Scientist: A lone histidine sits on a strand beside a largely hydrophobic patch of our target, a cytochrome oxidase subunit II copper A binding domain-containing protein from the FCB group.

The target sequence is: MRSHIRFLLWGLILLGANGCPPALPPGPLRIQITGEEYTWQFRYPGPDGELQTDDDLTKPGEELHLPLGIEVEIELTSRDYIYTFALPHLDLHQVAVPDLTFALAFTPQTSGVFAFVGDQMCGFEHESLNGRVVVESPAAFVDWLAGP

The starting minibinder is: QRSLASRKKNKELVAEAQRKIEDAIKKNPGDEALKAALEVLKELLKKLDGSDKEIGYTMEQLAEALAQAIAKGNTKVLKKIVKYLEHLARELQ

Computed backbone of the complex, before any changes:
């Protein structure tokens, strides 16, 4: 006798979980954003699900990729100056301060390409602190994260 | 027009930052760096009464950053935050 109830419950769990990358831990996706030398560095957790470990995935600070419908917690810091980091499409902003960590928490609700805007002390604009936010399906996000 | 509304909002943000610093001083009453930071915020507030310049929402985050740097005993970060606040005060003139 096959248990259709157990298969359906498992299928519902897998469908919900398979909307998330398999290499990501349960719970919110934690991303570290670090300012240094008028650029950003984006660090995603690797298979162990922990930031600042040997399997962290470092991406160029020009494009911030986010999975649609998955809670995100950005941990923002700096190695040198005080910066600001903003997501204008969400009306969110935060400071990047050396030796301190501040959080931005949200769930991306709209797929597409948006902007992030950065600034270094006193409203100095640096094009290298600006970039694109790409909100995409969890499957596309996993493919992007696994790539170079 | 927007400058009047901007000055009121900046004053509210600086006042909140000042309250957070005052609360930190209650927890560390002998901390001279906290007292120095409070004086910088008081000077900034006075300049906001005479200025249309927006300093944005960073004042609340900077006050929180200052409180955290003090709680950690991080003098290096404390000096960077105070220097940032002094620079903002000069921009307001």
């Amino acid at each position: 006798m096959r248990s259709h109830i157990r298969f359906l419950l498992w299928g519902l769990i897998l469908l919900g979980a398979n909307g998330c990358p398999p290499a990501l831990p349960p719970g919110p996706l934690r991303i570290q954003i670090t300012g240094e030398e008028y650029t950003w560095q984006f660090r995603y957790p690797g298979p162990d699900g922990e930031l600042q470990t040997d399997d962290d995935l470092t991406k160029p600070g020009e494009e911030l990729h986010l999975p649609l419908g998955i809670e995100v917690e950005i941990e923002l810091t700096s190695r040198d100056y005080i910066y600001t980091f903003a997501l204008p499409h969400l009306d969110l902003h935060q400071v990047a301060v050396p030796d301190l960590t501040f959080a931005l928490a949200f769930t991306p609700q709209t797929s597409g390409v948006f902007a992030f805007v950065g600034d270094q002390m006193c409203g100095f604009e640096h094009e290298s602190l600006n970039g694109r936010v790409v909100v995409e399906s969890p499957a596309a996000f996993v493919d992007w994260l696994a790539g170079p | 027009q927007r400058s009047l509304a901007s000055r009121k909002k900046n004053k509210e943000l600086v006042a909140e930052a000042q309250r957070k610093i005052e609360d930190a001083i209650k927890k560390n009453p002998g901390d001279e760096a906290l007292k120095a930071a409070l004086e910088v915020l008081k000077e900034l507030l006075k300049k906001l009464d005479g200025s249309d310049k927006e300093i944005g929402y960073t004042m609340e985050q900077l006050a929180e950053a200052l409180a955290q740097a003090i709680a950690k005993g991080n003098t290096k970060v404390l000096k960077k935050i105070v220097k940032y606040l002094e620079h903002l005060a000069r921009e307001l003139q």

How do they meet?

Colleague: All structures and outcomes here come from computational prediction, not from experiment. The binder's third helix runs past that histidine, the target's His93, and on to Val95, Leu100 and Phe102. Its fourth helix lies against target loops carrying Val97, Pro98, Met121 and Cys122.

Scientist: Take tyrosine 57 to glutamine with threonine 58 to serine, in the binder's third helix.

Colleague: Predicted affinity decreases. In the baseline, Tyr57 rests against the target's His93 and Thr58 against its Thr84. Both replacements are smaller, but the variant cannot be placed reliably, so neither can be singled out.

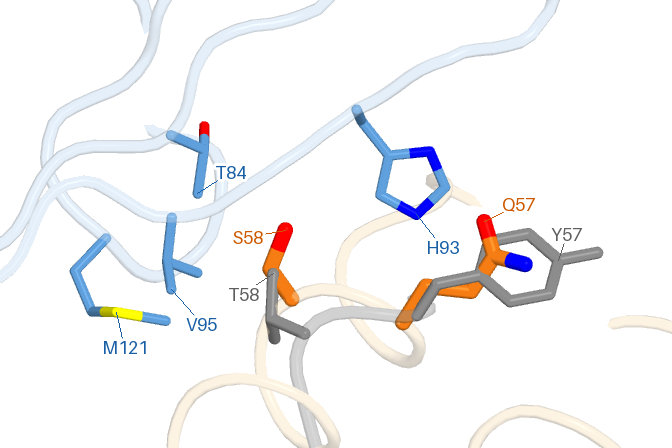
Tyrosine 57 to glutamine and threonine 58 to serine near target Thr84, His93, Val95 and Met121, with old side chains gray, new ones orange and target residues blue. Each close-up shows one of several predicted models, with close polar atoms joined by dashes; a bond that most other predictions lack is treated as absent in the text.

Scientist: What about glutamine 68 to lysine, further along that helix?

Colleague: That is predicted to be deleterious. Gln68 lies against the target's Leu100 and Phe102. The new binding mode is uncertain, but a positive charge may suit those nonpolar neighbors less than a neutral amide does.

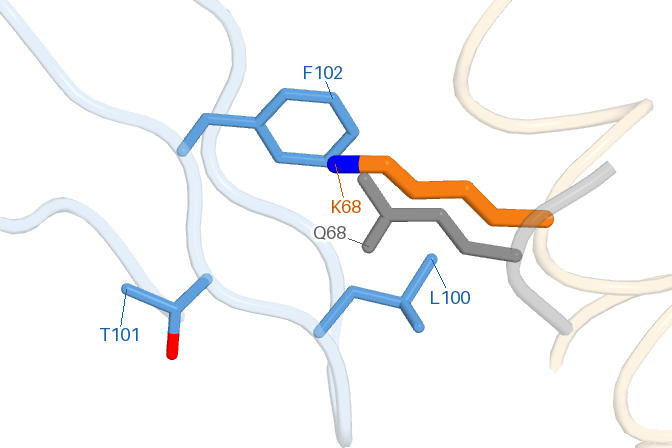
Glutamine 68 to lysine beside target Leu100, Thr101 and Phe102.

Scientist: Suppose that same edit comes with tyrosine 57 to glutamate, alanine 69 to histidine and asparagine 74 to glutamate.

Colleague: The predicted loss is large, and no dependable pose emerges. In the baseline, Ala69 grazes the target's Leu100, while Asn74, in a binder loop, hydrogen bonds to its Asp99. A glutamate there could repel the aspartate, and Lys68 is already unfavorable alone, but the blame cannot be apportioned.

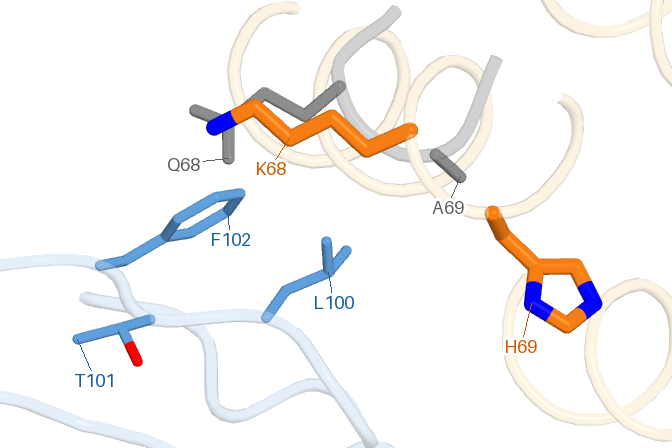
Glutamine 68 to lysine and alanine 69 to histidine near target Leu100, Thr101 and Phe102.

Scientist: And glutamine 61 to glutamate in the third helix, with histidine 87 to methionine in the fourth?

Colleague: The pair is predicted to destabilize the complex. Gln61 hydrogen bonds to the target's His93 and touches Gln94 and Val95, while His87 meets Cys122. Glutamate keeps glutamine's shape but cannot donate a hydrogen bond. That might matter, though the pose is unresolved and the edits come together.

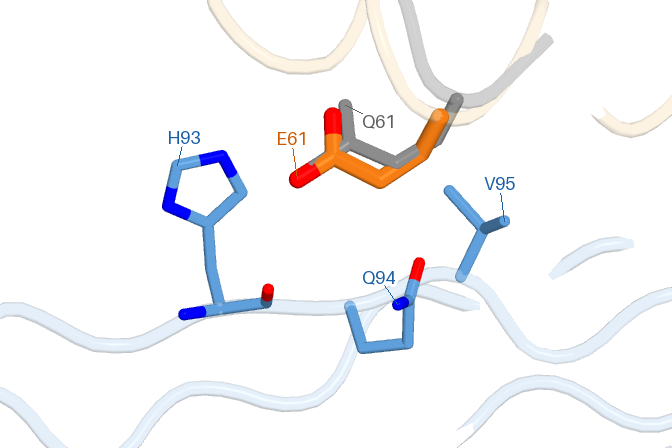
Glutamine 61 to glutamate beside target His93, Gln94 and Val95.

Scientist: How does glutamate 54 to tyrosine fare, early in the third helix?

Colleague: It is inferior by the score. Glu54 has no persistent partner on the target in this baseline, and the variant's placement is doubtful, so the contacts offer no explanation.

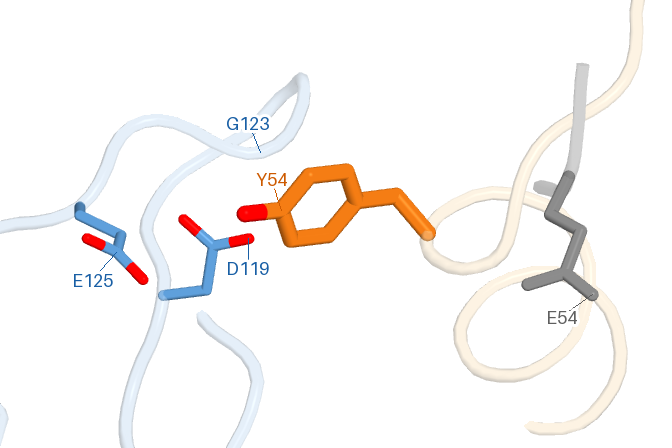
Glutamate 54 to tyrosine, with the variant laid onto the earlier design's pose, near target Asp119, Gly123 and Glu125.

Scientist: What does tyrosine 57 to glutamate do by itself?

Colleague: Predicted affinity increases sharply, and this becomes the baseline. Glutamate lies against the target's His93, as tyrosine does, but its neighbors change. The binder's Thr58 gains a hydrogen bond to His93, Gln61 gains one to that residue's backbone, and Leu62 reaches Val95. Meanwhile the binder's Val77 lets go of Leu100, and Lys80 of Pro98.

A slimmer, acidic side chain plausibly lets the helix settle against the histidine. The earlier losses with glutamine or glutamate here both involve other edits, which shows how a combination can hide a useful one.

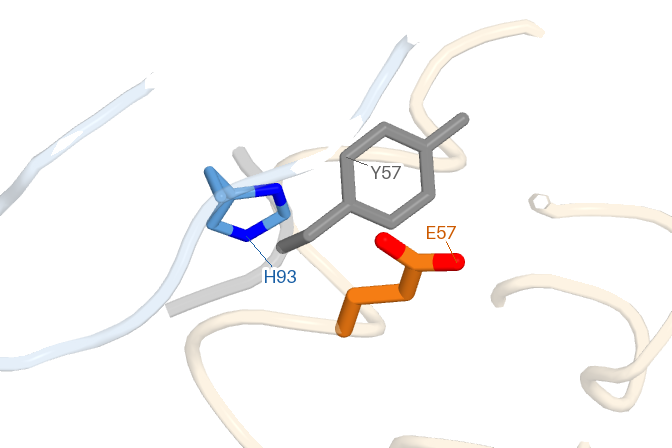
Tyrosine 57 to glutamate beside target His93.

Scientist: Consider glutamine 68 to tyrosine with leucine 88 to phenylalanine, in the fourth helix.

Colleague: They are predicted to be strongly deleterious. Gln68 already covers the target's Leu100 and Phe102, and Leu88 has no regular contact. The added rings may be too bulky, but without a credible pose that is conjecture.

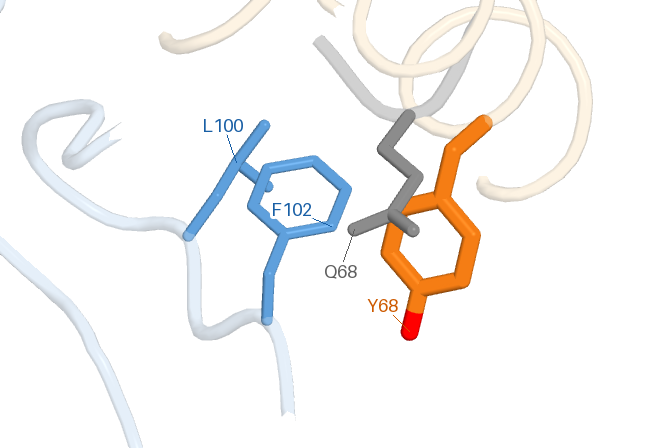
Glutamine 68 to tyrosine beside target Leu100 and Phe102.

Scientist: What happens with lysine 80 to leucine, also in the fourth helix?

Colleague: It is predicted to be neutral, so the baseline stands. Lysine hydrogen bonds to the backbone of the target's Asp80, whereas leucine leans on Ile82. The polar and nonpolar contacts appear to be a roughly even trade.

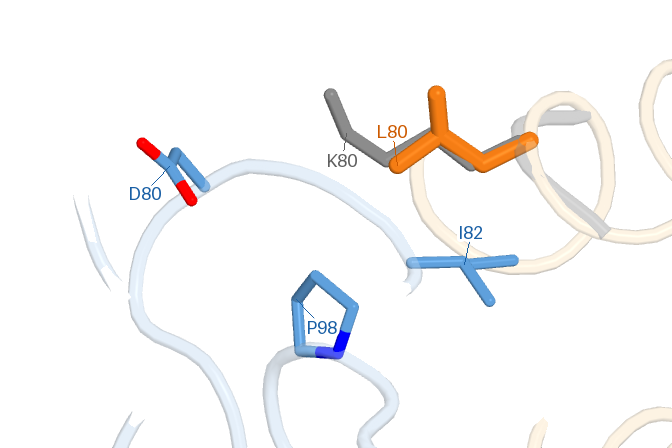
Lysine 80 to leucine near target Asp80, Ile82 and Pro98.

Scientist: And valine 77 to leucine with alanine 89 to isoleucine, along the same helix?

Colleague: That is a predicted gain, and both edits carry forward. Val77 touches the target's Pro98 and Asp99. Leu77 keeps Pro98 and exchanges the aspartate for Val97 and Leu100, and the binder's Ala65 also reaches Val97. A longer hydrophobic side chain seems well matched to this loop. Position 89 stays off the interface, although its contribution is not isolated.

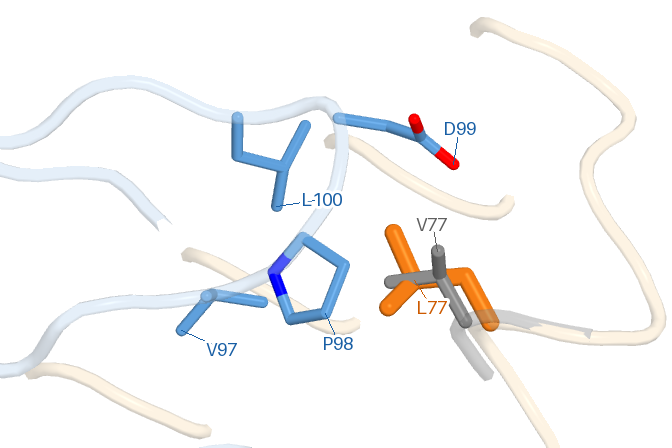
Valine 77 to leucine beside target Val97, Pro98, Asp99 and Leu100.

Scientist: What about isoleucine 81 to leucine, one turn along?

Colleague: Predicted affinity is essentially unchanged, and the edit is not kept. Ile81 touches the target's Ile82 and Val97. Leucine retains only Ile82, while the binder's Leu88 picks up Cys122. Either branching pattern seems acceptable.

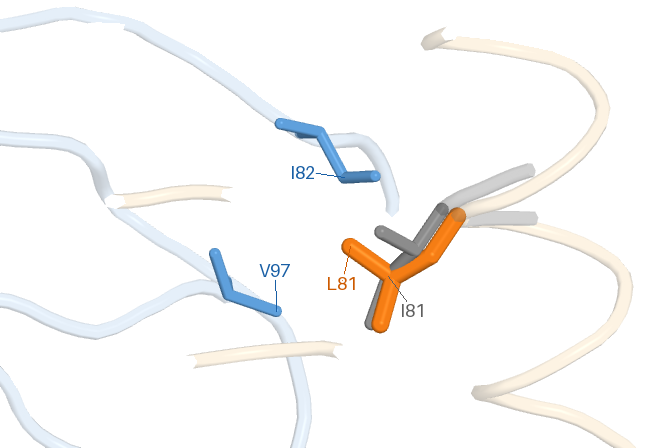
Isoleucine 81 to leucine beside target Ile82 and Val97.

Scientist: Now take glutamate 54 to aspartate, glutamate 64 to lysine, lysine 72 to proline and isoleucine 81 to tyrosine.

Colleague: This variant is far inferior by the score, and it sits differently on the target. In this baseline, Glu54 rests on the target's His93 with a backbone hydrogen bond, but Asp54 only brushes Asp99. Position 64 loses Phe102, position 72 loses Leu100, and Tyr81 meets Met121 instead of Ile82 and Val97. Proline could distort the third helix and tyrosine could crowd the interface, but no single cause is established.

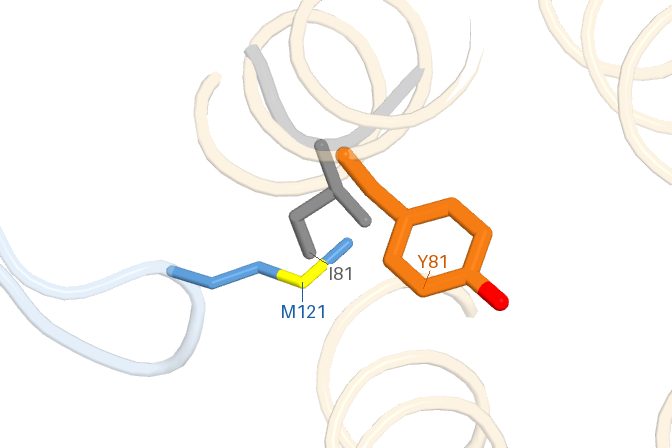
Isoleucine 81 to tyrosine near target Met121, with the old binder laid onto the new pose.

Scientist: How about glutamine 1 to serine, leucine 44 to alanine, glycine 56 to alanine and lysine 80 to leucine together?

Colleague: They are predicted to stabilize the complex, and all enter the baseline. Leu80 gives up lysine's hydrogen bond to the target's Asp80 backbone but keeps its contacts with Ile82 and Pro98. The binder's Gln61 gains a hydrogen bond to His93, Leu62 reaches Ile82, and Tyr84 hydrogen bonds to the Ile82 backbone. Its Ile81 withdraws from Ile82 and Val97.

The other edits, at the N terminus and in the second and third helices, make no lasting target contact. Alanine favors a helix more than glycine does, so Ala56 may steady the third. Leu80 alone is neutral on an earlier baseline, so the credit stays with the group.

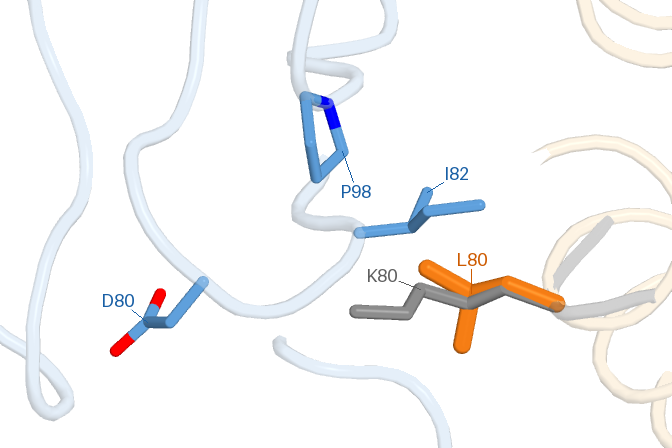
Lysine 80 to leucine near target Asp80, Ile82 and Pro98.

Scientist: And leucine 13 to threonine, in the first helix?

Colleague: The effect is predicted to be neutral, which fits a position where neither side chain engages the target. The baseline keeps leucine.

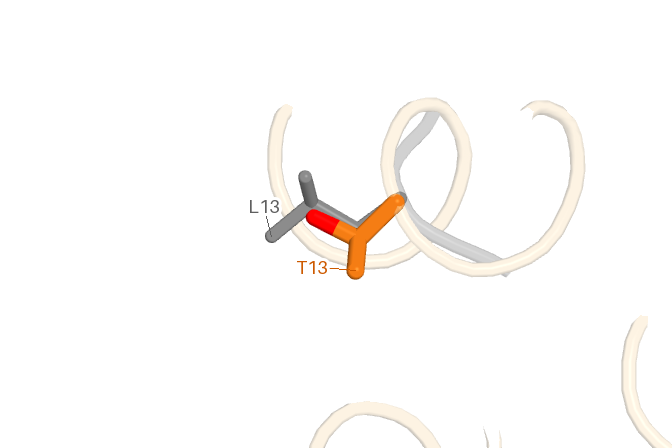
Leucine 13 to threonine, with no target residue close enough to be drawn.

Scientist: What comes of leucine 62 to proline, leucine 80 to valine, tyrosine 84 to phenylalanine and leucine 88 to aspartate?

Colleague: Predicted affinity decreases steeply, and the binder has no well-defined placement. In the baseline, Leu62 touches the target's Ile82 and Val95, Leu80 covers Ile82 and Pro98, and Leu88 skims Met121. Tyr84 nestles among Ile82, Met121 and Cys122, hydrogen bonding to Gln120 and the Ile82 backbone. Proline can break a helix, valine shortens the reach, phenylalanine lacks the hydroxyl, and aspartate brings charge near a methionine. Any of these could contribute.

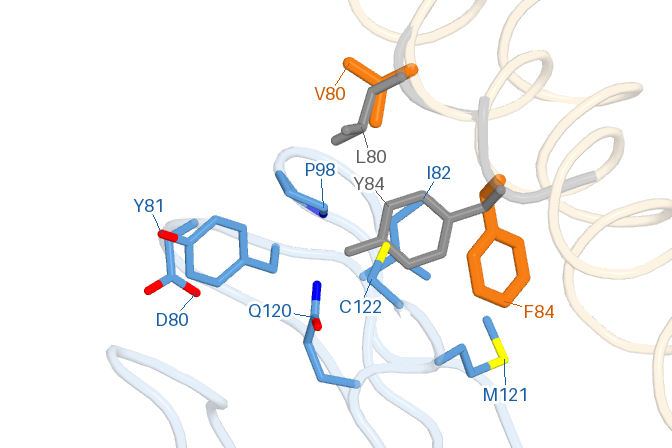
Tyrosine 84 to phenylalanine and leucine 80 to valine, with the variant laid onto the earlier design's pose, near target Asp80, Tyr81, Ile82, Pro98, Gln120, Met121 and Cys122.

Scientist: What about histidine 87 to methionine with glutamate 91 to glutamine, late in the fourth helix?

Colleague: There is no clear predicted gain or loss, and the baseline stays. His87 lies against the target's Met121 and Cys122 and hydrogen bonds to the Met121 backbone. Met87 only grazes Met121, as does Gln91, whose predecessor has no stable contact. The binder's Tyr84 also loses Cys122. This edge seems forgiving, which hints that Glu61 causes the earlier loss alongside Met87, although the baselines differ.

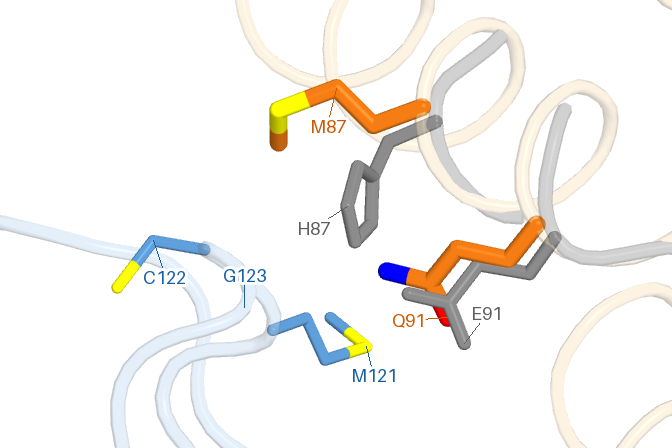
Histidine 87 to methionine and glutamate 91 to glutamine near target Met121, Cys122 and Gly123.

Scientist: Which design is best overall?

Colleague: The current baseline, with Ser1, Ala44, Ala56, Glu57, Leu77, Leu80 and Ile89. It is far superior to the start by the score, and its interface is predicted with confidence.

Its sequence is: SRSLASRKKNKELVAEAQRKIEDAIKKNPGDEALKAALEVLKEALKKLDGSDKEIAETMEQLAEALAQAIAKGNTKLLKLIVKYLEHLIRELQ

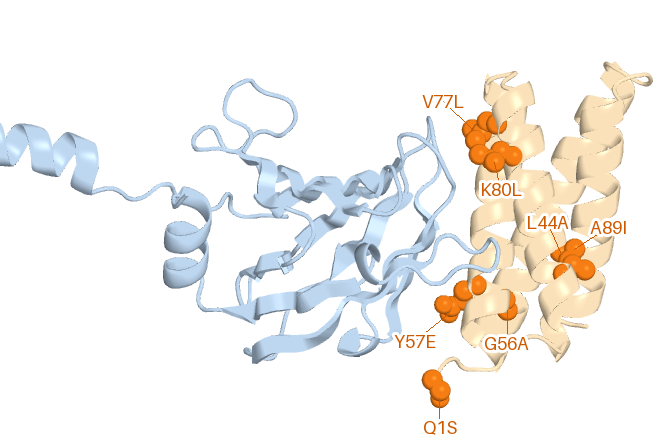
The final complex, with the target pale blue, the binder pale orange and side chains that differ from the start as orange spheres.

Scientist: So what does this target want from a binder?

Colleague: The predictions favor polar partners around the target's His93. The binder's Glu57 has the clearest support, and in the final model Glu54, Glu57, Thr58 and Gln61 all hydrogen bond to that residue. Nearby, the binder's Lys53 forms a salt bridge with Asp91, and further along its Asn74 hydrogen bonds to Asp99.

Against the target's Ile82, Val95, Val97, Pro98 and Leu100, the predictions favor aliphatic side chains, supplied by leucines at binder positions 62, 77 and 80. The binder's Glu64 and Ala65 cover Phe102, and its Tyr84 offers both a ring and a hydroxyl to the loops around Ile82 and Met121. Positions 81 and 87 tolerate some change.

They disfavor lysine at binder position 68 and tyrosine at 54. More tentatively, since these appear only in combinations, they argue against proline in the third helix, acids at 61, 74 or 88, and aromatic rings at 68, 81 or 88.